Engineer: The target is a Gas1-like protein from Agaricomycetes incertae sedis.

Target sequence: MFSKSFFASLFVVALSTQAYAHAVISPALGVKGAPVRNDAKKPNANDECGGVNIAQTLATTTPIVANGNSFTATITNFNGGKDGSREIKSLQVDASGTGKSFVKGTVTTNGDAAPAATGTQNIVGSLPAGTQCTGGPNHNLCLVSMTTGGGFGNCVAPLLSTF

Starting binder: DSKEEKKEFMKDLQKLQKEMQKALQNPSEEGMEKAKKMKKRMMKKYAGNEKKREFIMQFYKTHMDDYEDAAAAKLKQ

Here is the predicted structure of the unmutated complex.
Amino acid sequence: MFSKSFFASLFVVALSTQAYAHAVISPALGVKGAPVRNDAKKPNANDECGGVNIAQTLATTTPIVANGNSFTATITNFNGGKDGSREIKSLQVDASGTGKSFVKGTVTTNGDAAPAATGTQNIVGSLPAGTQCTGGPNHNLCLVSMTTGGGFGNCVAPLLSTF
Amino acid sequence: DSKEEKKEFMKDLQKLQKEMQKALQNPSEEGMEKAKKMKKRMMKKYAGNEKKREFIMQFYKTHMDDYEDAAAAKLKQ
């Protein structure tokens, strides 16, 4: 009885360390609902949303309603340590929503660089002063690409104004 | 809409967003009922503005789709 319980605990720990090295920033383009490990992407300079079809997904992604030029997203890591960093190292803004005109934004509230465990944390980004979002079917979405210290990331869609 | 009217609508959407995000992170009947009541108050407040009503309904729907997916994922654990 005792040895079987101890052995089962060790088995679960081994599976946990093997499975998770990813982070997702929500609400993510191309992802519905709670993120899972396989939703994580690796943005790069030629593909800032990590392979997501921006034109097809921007209209159906849950937008982030901004407060002024600031927006709050949530980040979920799927393992602890630096590989599961919740710290944003790059934040780029495309006011047109096309993925072709990114400029630098800022991170005003960042996440834990090397969290001890998996979890979810709020982060706050800020768009450049005077940004006018014109993306999406209502011409009011920005596209934002964020990348963590672990090299994972994705795009989100801030909404700065309506009608 | 005037600048003030746009700001007021955005503020109302921010409040609804916060409630929906809380419900998504910790699914519960209480959290969902709070968000539902808030959506209903907004629908009454903007009853005379069809474009704002449609936006509220679509915005709420996208959050409810996310909530349903999160609840389903939690049941698999």
């Amino acid at each position: 009885m005792f040895s079987k319980s101890f052995f089962a605990s060790l088995f679960v720990v081994a599976l946990s360390t093997q499975a998770y090295a990813h982070a997702v920033i929500s609400p993510a383009l191309g992802v519905k609902g709670a993120p899972v490990r396989n939703d994580a992407k690796k943005p790069n300079a030629n593909d800032e949303c990590g392979g997501v079809n921006i034109a097809q997904t921007l209209a159906t992604t849950t937008p982030i309603v901004a407060n002024g030029n600031s927006f709050t997203a949530t980040i979920t890591n799927f393992n602890g340590g630096k590989d599961g960093s919740r710290e944003i190292k790059s934040l780029q803004v495309d006011a047109s929503g096309t993925g072709k005109s990114f400029v630098k934004g800022t991170v005003t509230t960042n996440g834990d660089a090397a969290p001890a465990a998996t979890g979810t944390q709020n982060i706050v980004g800020s768009l450049p002063a005077g940004t006018q979002c014109t993306g999406g079917p209502n011409h009011n979405l920005c596209l934002v690409s964020m990348t963590t210290g672990g090299g994972f990331g994705n795009c989100v869609a801030p909404l700065l104004s309506t009608f | 809409d005037s600048k003030e009217e746009k700001k007021e609508f955005m503020k109302d959407l921010q409040k609804l967003q916060k409630e929906m995000q809380k419900a998504l992170q910790n699914p519960s009947e209480e959290g969902m009922e709070k968000a539902k009541k808030m959506k209903k108050r907004m629908m009454k407040k903007y009853a005379g503005n069809e474009k704002k009503r449609e936006f509220i309904m679509q915005f709420y729907k996208t959050h409810m789709d996310d909530y349903e997916d999160a609840a389903a994922a939690k049941l698999k654990q």

Analyst: All structures and binding effects here are computational predictions, with no experimental measurements behind them.

Engineer: Does the binder hold more tightly with L to I at position 13, Q to E at 14 and Q to R at 17?

Analyst: No, predicted binding is far weaker, so the starting design remains our template. All three original residues, in helix 1, rest against target V65, while Q14 and Q17 hydrogen-bond to the backbone of target A66 and V65, respectively. Charged replacements may suit that uncharged patch poorly, but the variant has no reliable pose to check.

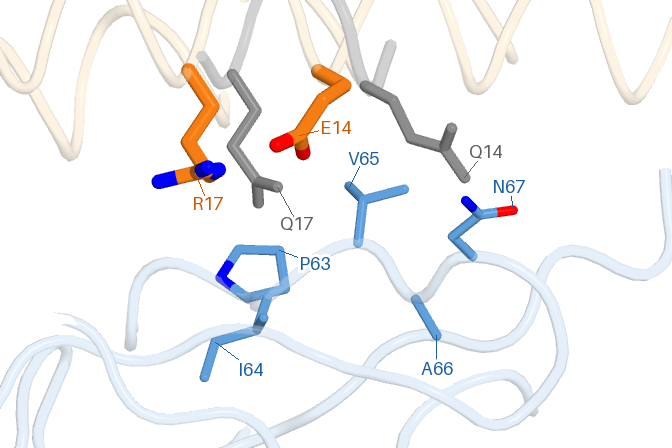
Q to E at 14 and Q to R at 17 near target V65, A66 and N67, with old side chains gray, new ones orange and target residues blue. Dashes in these pictures mark polar contacts in a single prediction; the description keeps to bonds found in a majority of the models.

Engineer: What is the impact of L to V at position 24 with T to H at 62?

Analyst: Predicted binding strength rises greatly, and this becomes the template. Position 24 makes no steady contact either way. In helix 3, binder T62 only touches target T62, whereas histidine also hydrogen-bonds to it and reaches target K32. Binder Q21 gains a hydrogen bond to the backbone of target T72 too. The longer, polar histidine plausibly helps, though the substitutions aren't tested separately.

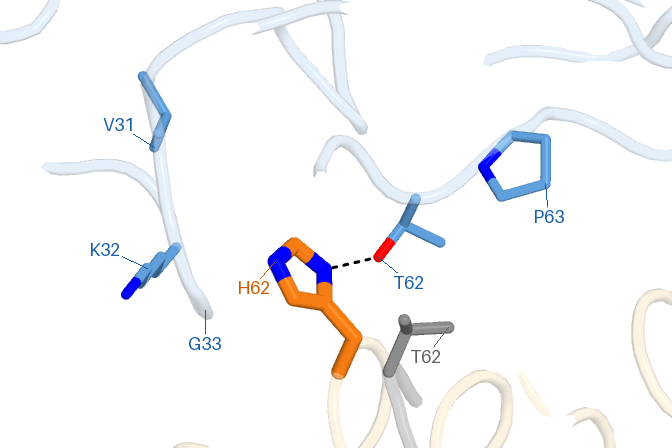
T to H at binder position 62, with target K32, G33 and T62.

Engineer: Would binding be better or worse after F to L at position 9 and K to Y at 51?

Analyst: Much worse, the prediction says. Leucine keeps the phenylalanine's contact with target T162. However, tyrosine loses the contact K51 makes with target F163, and binder K52 lets go of it too. Lysine's flexible hydrocarbon stem may fit against that ring better than a rigid tyrosine.

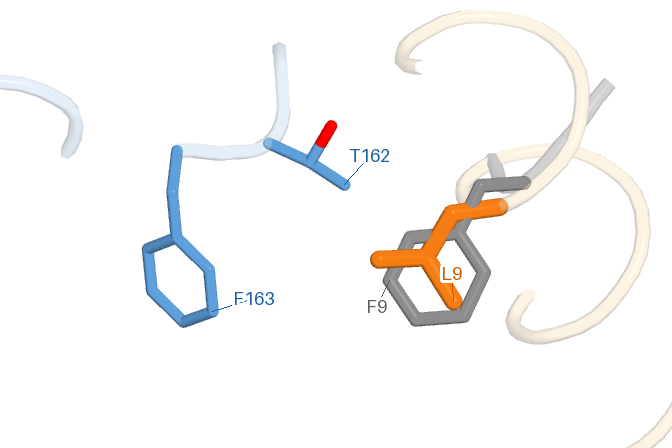
F to L at 9, with target T162 and F163.

Engineer: Would a variant with Q to T at position 58 and A to S at 70 outcompete the template?

Analyst: Yes, it is predicted to, and both substitutions carry forward. Neither helix 3 position touches the target steadily before or after, so contacts don't explain the gain.

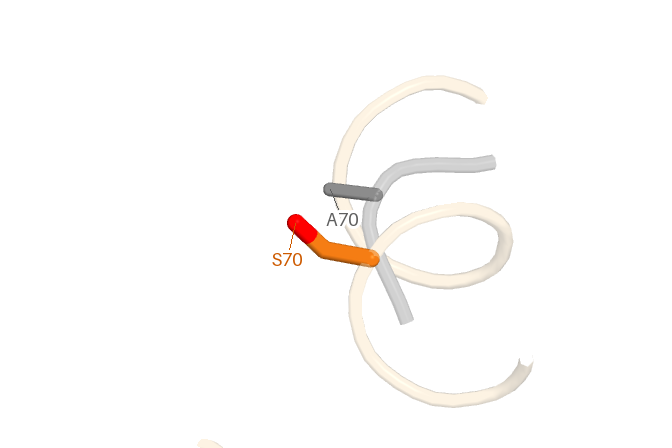
A to S at 70, with no target residue close enough to draw.

Engineer: How does binding shift, if at all, with K to R at position 6, M to H at 10 and Q to E at 25?

Analyst: It shifts sharply downward in the prediction, and we keep the template. There, K6 grazes target T162 and F163, M10 lies against target V65 and L160 through T162, and Q25 hydrogen-bonds to target N122. The variant alters both ends of helix 1 and has no trustworthy pose, leaving the cause open.

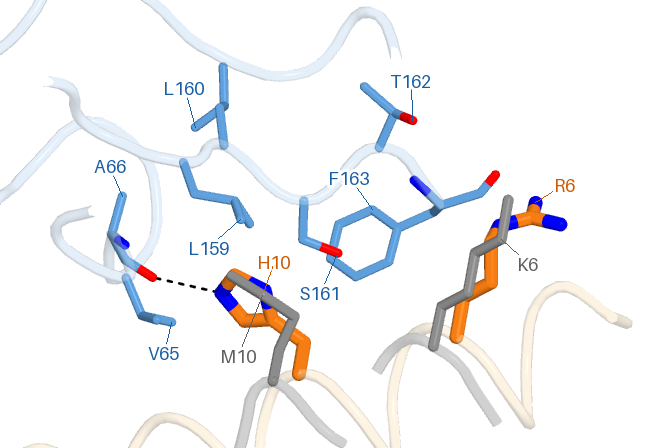
M to H at 10 and K to R at 6, with target V65, A66 and L159 through F163.

Engineer: Does the binder retain less affinity with M to H at position 10 and K to E at 44?

Analyst: Yes, far less is predicted. Histidine keeps most of methionine's contacts and adds a hydrogen bond to the backbone of target A66, but binder Q14, Q21 and H62 lose contact with target N67, T74 and K32, respectively. Position 44, in helix 2, stays off the interface. Its charge reversal could act indirectly, but that is conjecture.

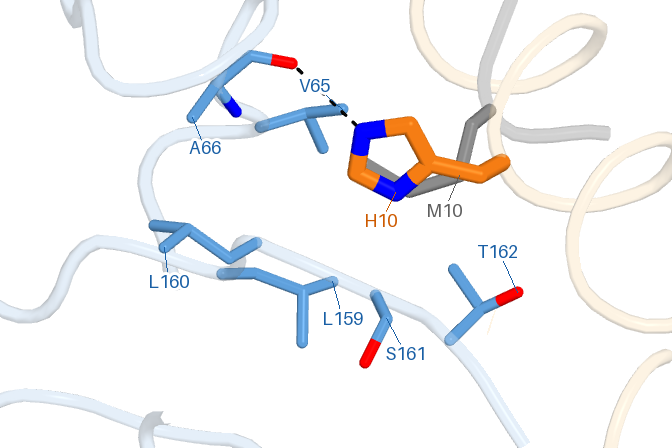
M to H at 10, with target V65, A66 and L159 through T162.

Engineer: Is binding tighter with M to H at position 10, Q to F at 21 and F to L at 59?

Analyst: No, it is modelled as much weaker, with no dependable pose. Phenylalanine cannot replace the side-chain hydrogen bond from Q21 to the backbone of target T72, and leucine offers less surface than F59 to target T62 and V65. Any of the three substitutions could contribute.

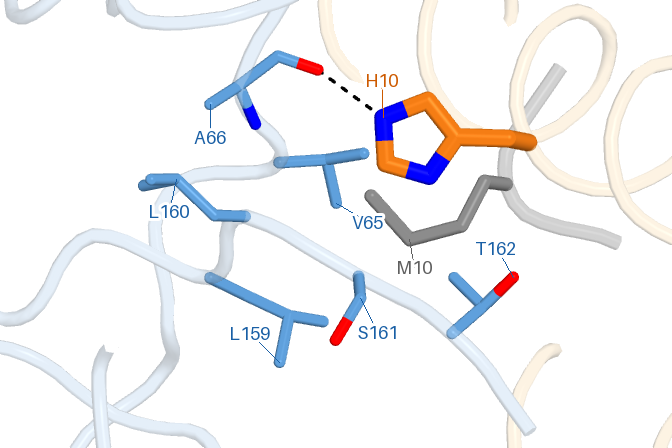
M to H at 10, beside target V65, A66 and L160 through T162.

Engineer: What do Q to L at position 14 and Q to E at 25 do to binding strength?

Analyst: Predicted strength decreases. Leucine touches target V65 and N67 but gives up glutamine's hydrogen bond to the backbone of target A66. Glutamate still hydrogen-bonds to target N122, yet loses the packing against target T120 and Q121. Neutral amides may suit both sites better.

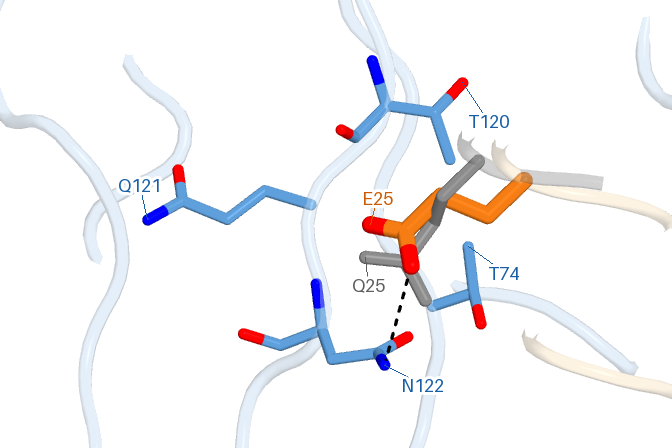
Q to E at 25, with target T74, T120, Q121 and N122.

Engineer: Better or worse after K to R at position 6 and Q to F at 21?

Analyst: Far worse, by prediction. Arginine settles against target F163, which lysine only grazes. Phenylalanine covers target T72 and T74, but glutamine's backbone hydrogen bond is gone, as is the one from binder D66 to target A34. Added packing apparently doesn't make up for those bonds.

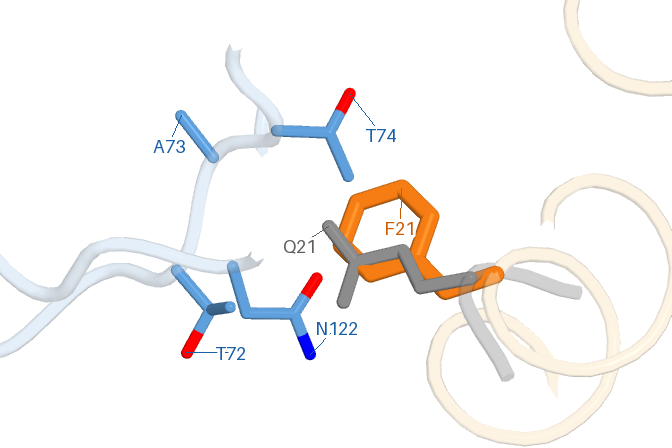
Q to F at 21, with target T72, A73, T74 and N122.

Engineer: Would K to E at position 6, M to P at 10 and Y to H at 67 beat the template?

Analyst: No, the variant is expected to lose badly, and its placement is uncertain. Proline lacks a backbone NH and could distort helix 1 just where M10 meets target V65 and L160. The charge reversal at 6, or replacing Y67 against target A34, may also matter.

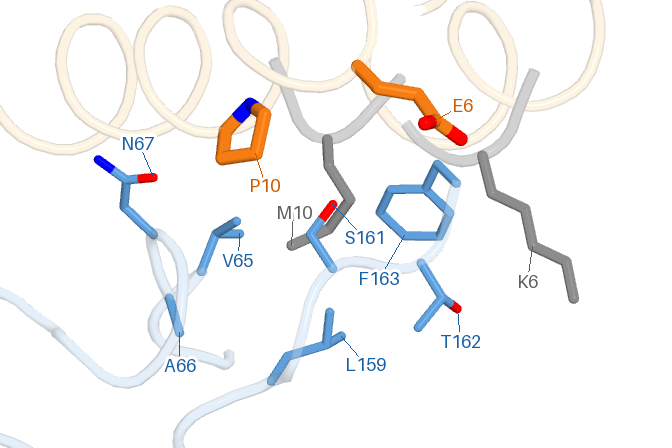
M to P at 10 and K to E at 6, with target V65 through N67 and S161 through F163.

Engineer: Which way does binding move with Q to E at position 17, K to R at 51 and Y to L at 67?

Analyst: Steeply downward, as computed. Glutamate and arginine preserve the contacts with target V65 and F163, but leucine loses tyrosine's contact with target A34. Binder Q21 and Q25 also lose their hydrogen bonds to target T72 and N122, so a loosened grip on those strands may be responsible.

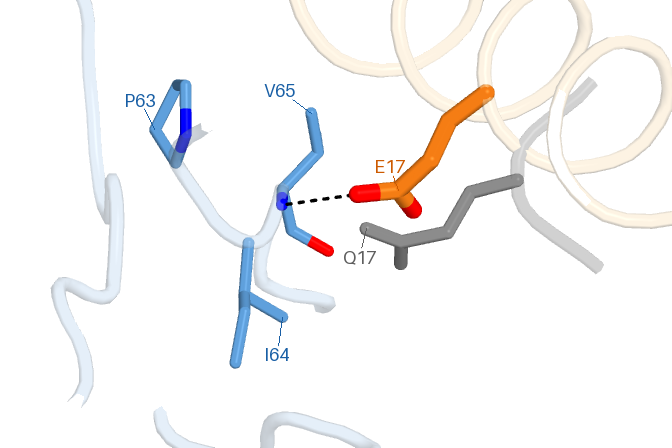
Q to E at 17, with target P63, I64 and V65.

Engineer: Is less affinity retained with K to F at position 6, F to I at 59 and Y to R at 67?

Analyst: Yes, predicted affinity is much lower. F6 packs against target S161 and F163, and R67 forms a salt bridge with target D39. But the pose shifts: I59 touches target P63 instead of T62 and V65, and binder F9 and M10 both leave target T162. The attractive new contacts seem to cost established ones.

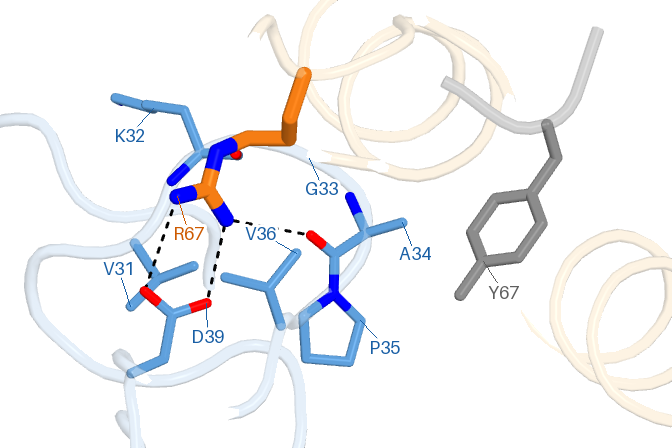
Y to R at 67 near target G33, A34, V36 and D39, with the old binder laid onto the new pose.

Engineer: Do Q to V at position 17 and D to I at 66 tighten binding?

Analyst: No, predicted binding is far weaker, and no convincing pose emerges. These side chains cannot make the hydrogen bonds that Q17 and D66 form with the backbone of target V65 and A34. Both are also beta-branched, which helices tend to disfavor.

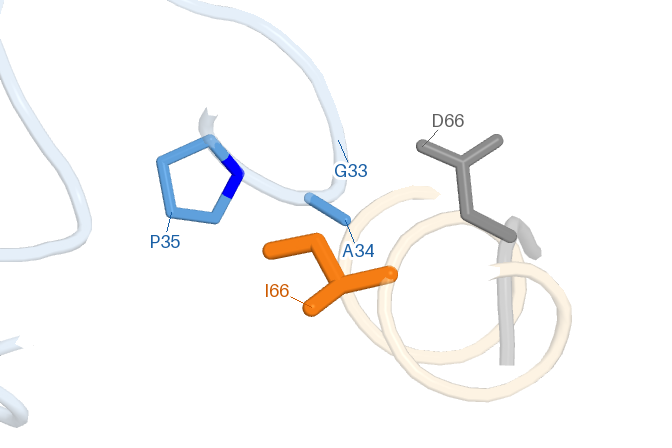
D to I at 66 near target G33, A34 and P35, with the variant laid onto the earlier design's pose.

Engineer: What is the effect of M to F at position 10 with Q to V at 17?

Analyst: Computed strength falls greatly, again without a reliable pose. A rigid ring may crowd methionine's place between target V65 and L160. Valine at 17 is common to this variant and the previous one, which casts suspicion on it without isolating it.

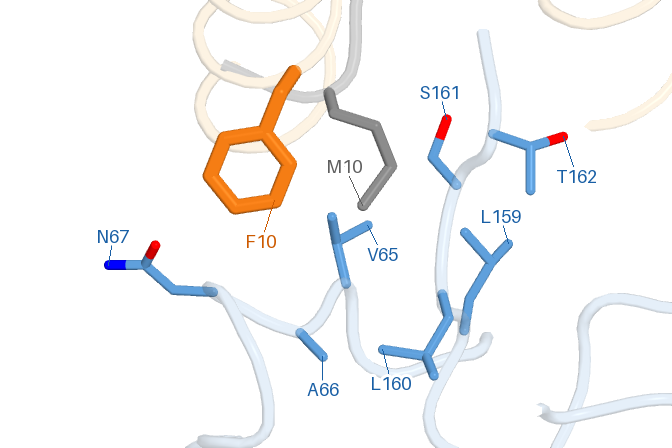
M to F at 10, with target V65 through N67 and L159 through T162.

Engineer: Would binding be better or worse after M to H at position 10, D to M at 66 and E to K at 68?

Analyst: Far better, as predicted, and this is the new template. H10 again hydrogen-bonds to the backbone of target A66. M66 gives up aspartate's bond to target A34 but spreads across target S26, A34, P35 and T74, where a flexible, nonpolar chain plausibly fits well. K68, like the glutamate, makes no steady contact. Since H10 also appears in much weaker variants, the credit belongs to the combination.

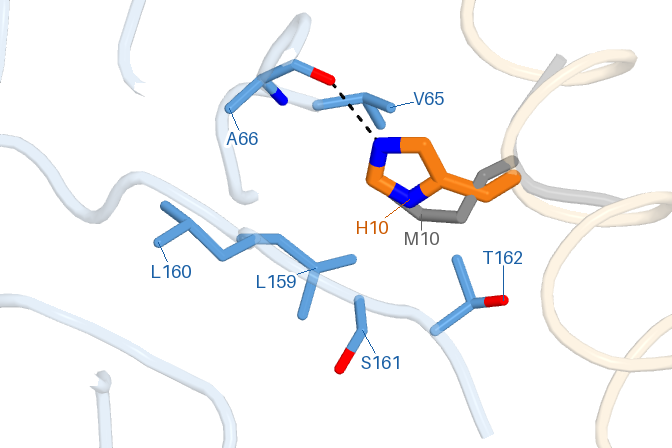
M to H at 10, near target V65, A66, L160 and T162.

Engineer: Would F to L at position 59 with A to M at 73 outcompete the template?

Analyst: Plausibly not; they look evenly matched in the prediction, so the template stays. Leucine keeps contact with target V65 but loses target T62. Methionine reaches target T76, F78 and G119, where alanine has no steady contact, while binder Q25 and K51 lose hydrogen bonds to target N122 and N138. Gains and losses may cancel.

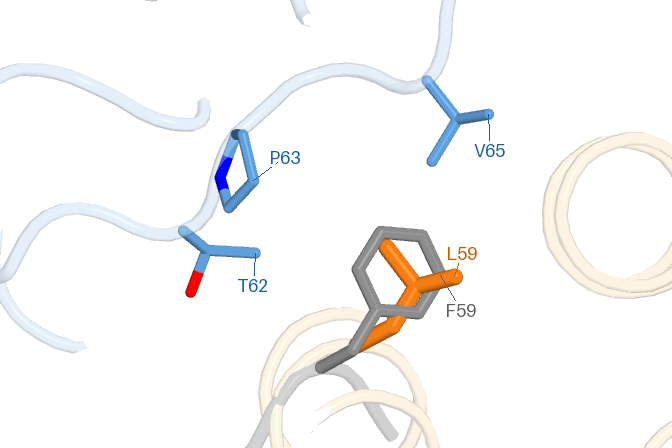
F to L at 59, with target T62, P63 and V65.

Engineer: Which design is best overall?

Analyst: The current template, predicted to bind far better than the start. It carries H10, V24, T58, H62, M66, K68 and S70.

Final binder: DSKEEKKEFHKDLQKLQKEMQKAVQNPSEEGMEKAKKMKKRMMKKYAGNEKKREFIMTFYKHHMDMYKDSAAAKLKQ

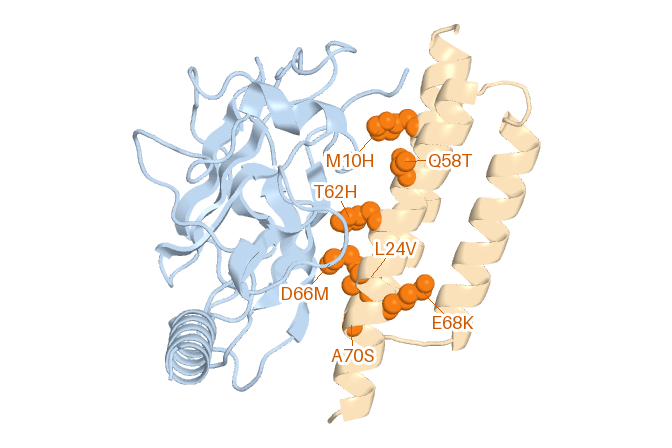
The final complex, target pale blue and binder pale orange, with side chains that differ from the start as orange spheres.

Engineer: What does this target want from a binder?

Analyst: The predictions favor nonpolar packing combined with neutral hydrogen-bonding side chains. Binder L13 and F59 cover target V65, while F9, F55 and lysines 6, 51 and 52 surround target F163. Glutamines 14, 17, 21 and 25 bond to the backbone of target A66, V65, T72 and N122, respectively. Histidine suits 62, beside target T62, and methionine at 66 covers target A34 and P35, in a combination that includes H10.

The predictions disfavor variants that make those glutamines charged or hydrophobic, put proline or phenylalanine at 10, or gain contacts while displacing the pose. These lessons all come from combined substitutions, so each position's preference remains an inference.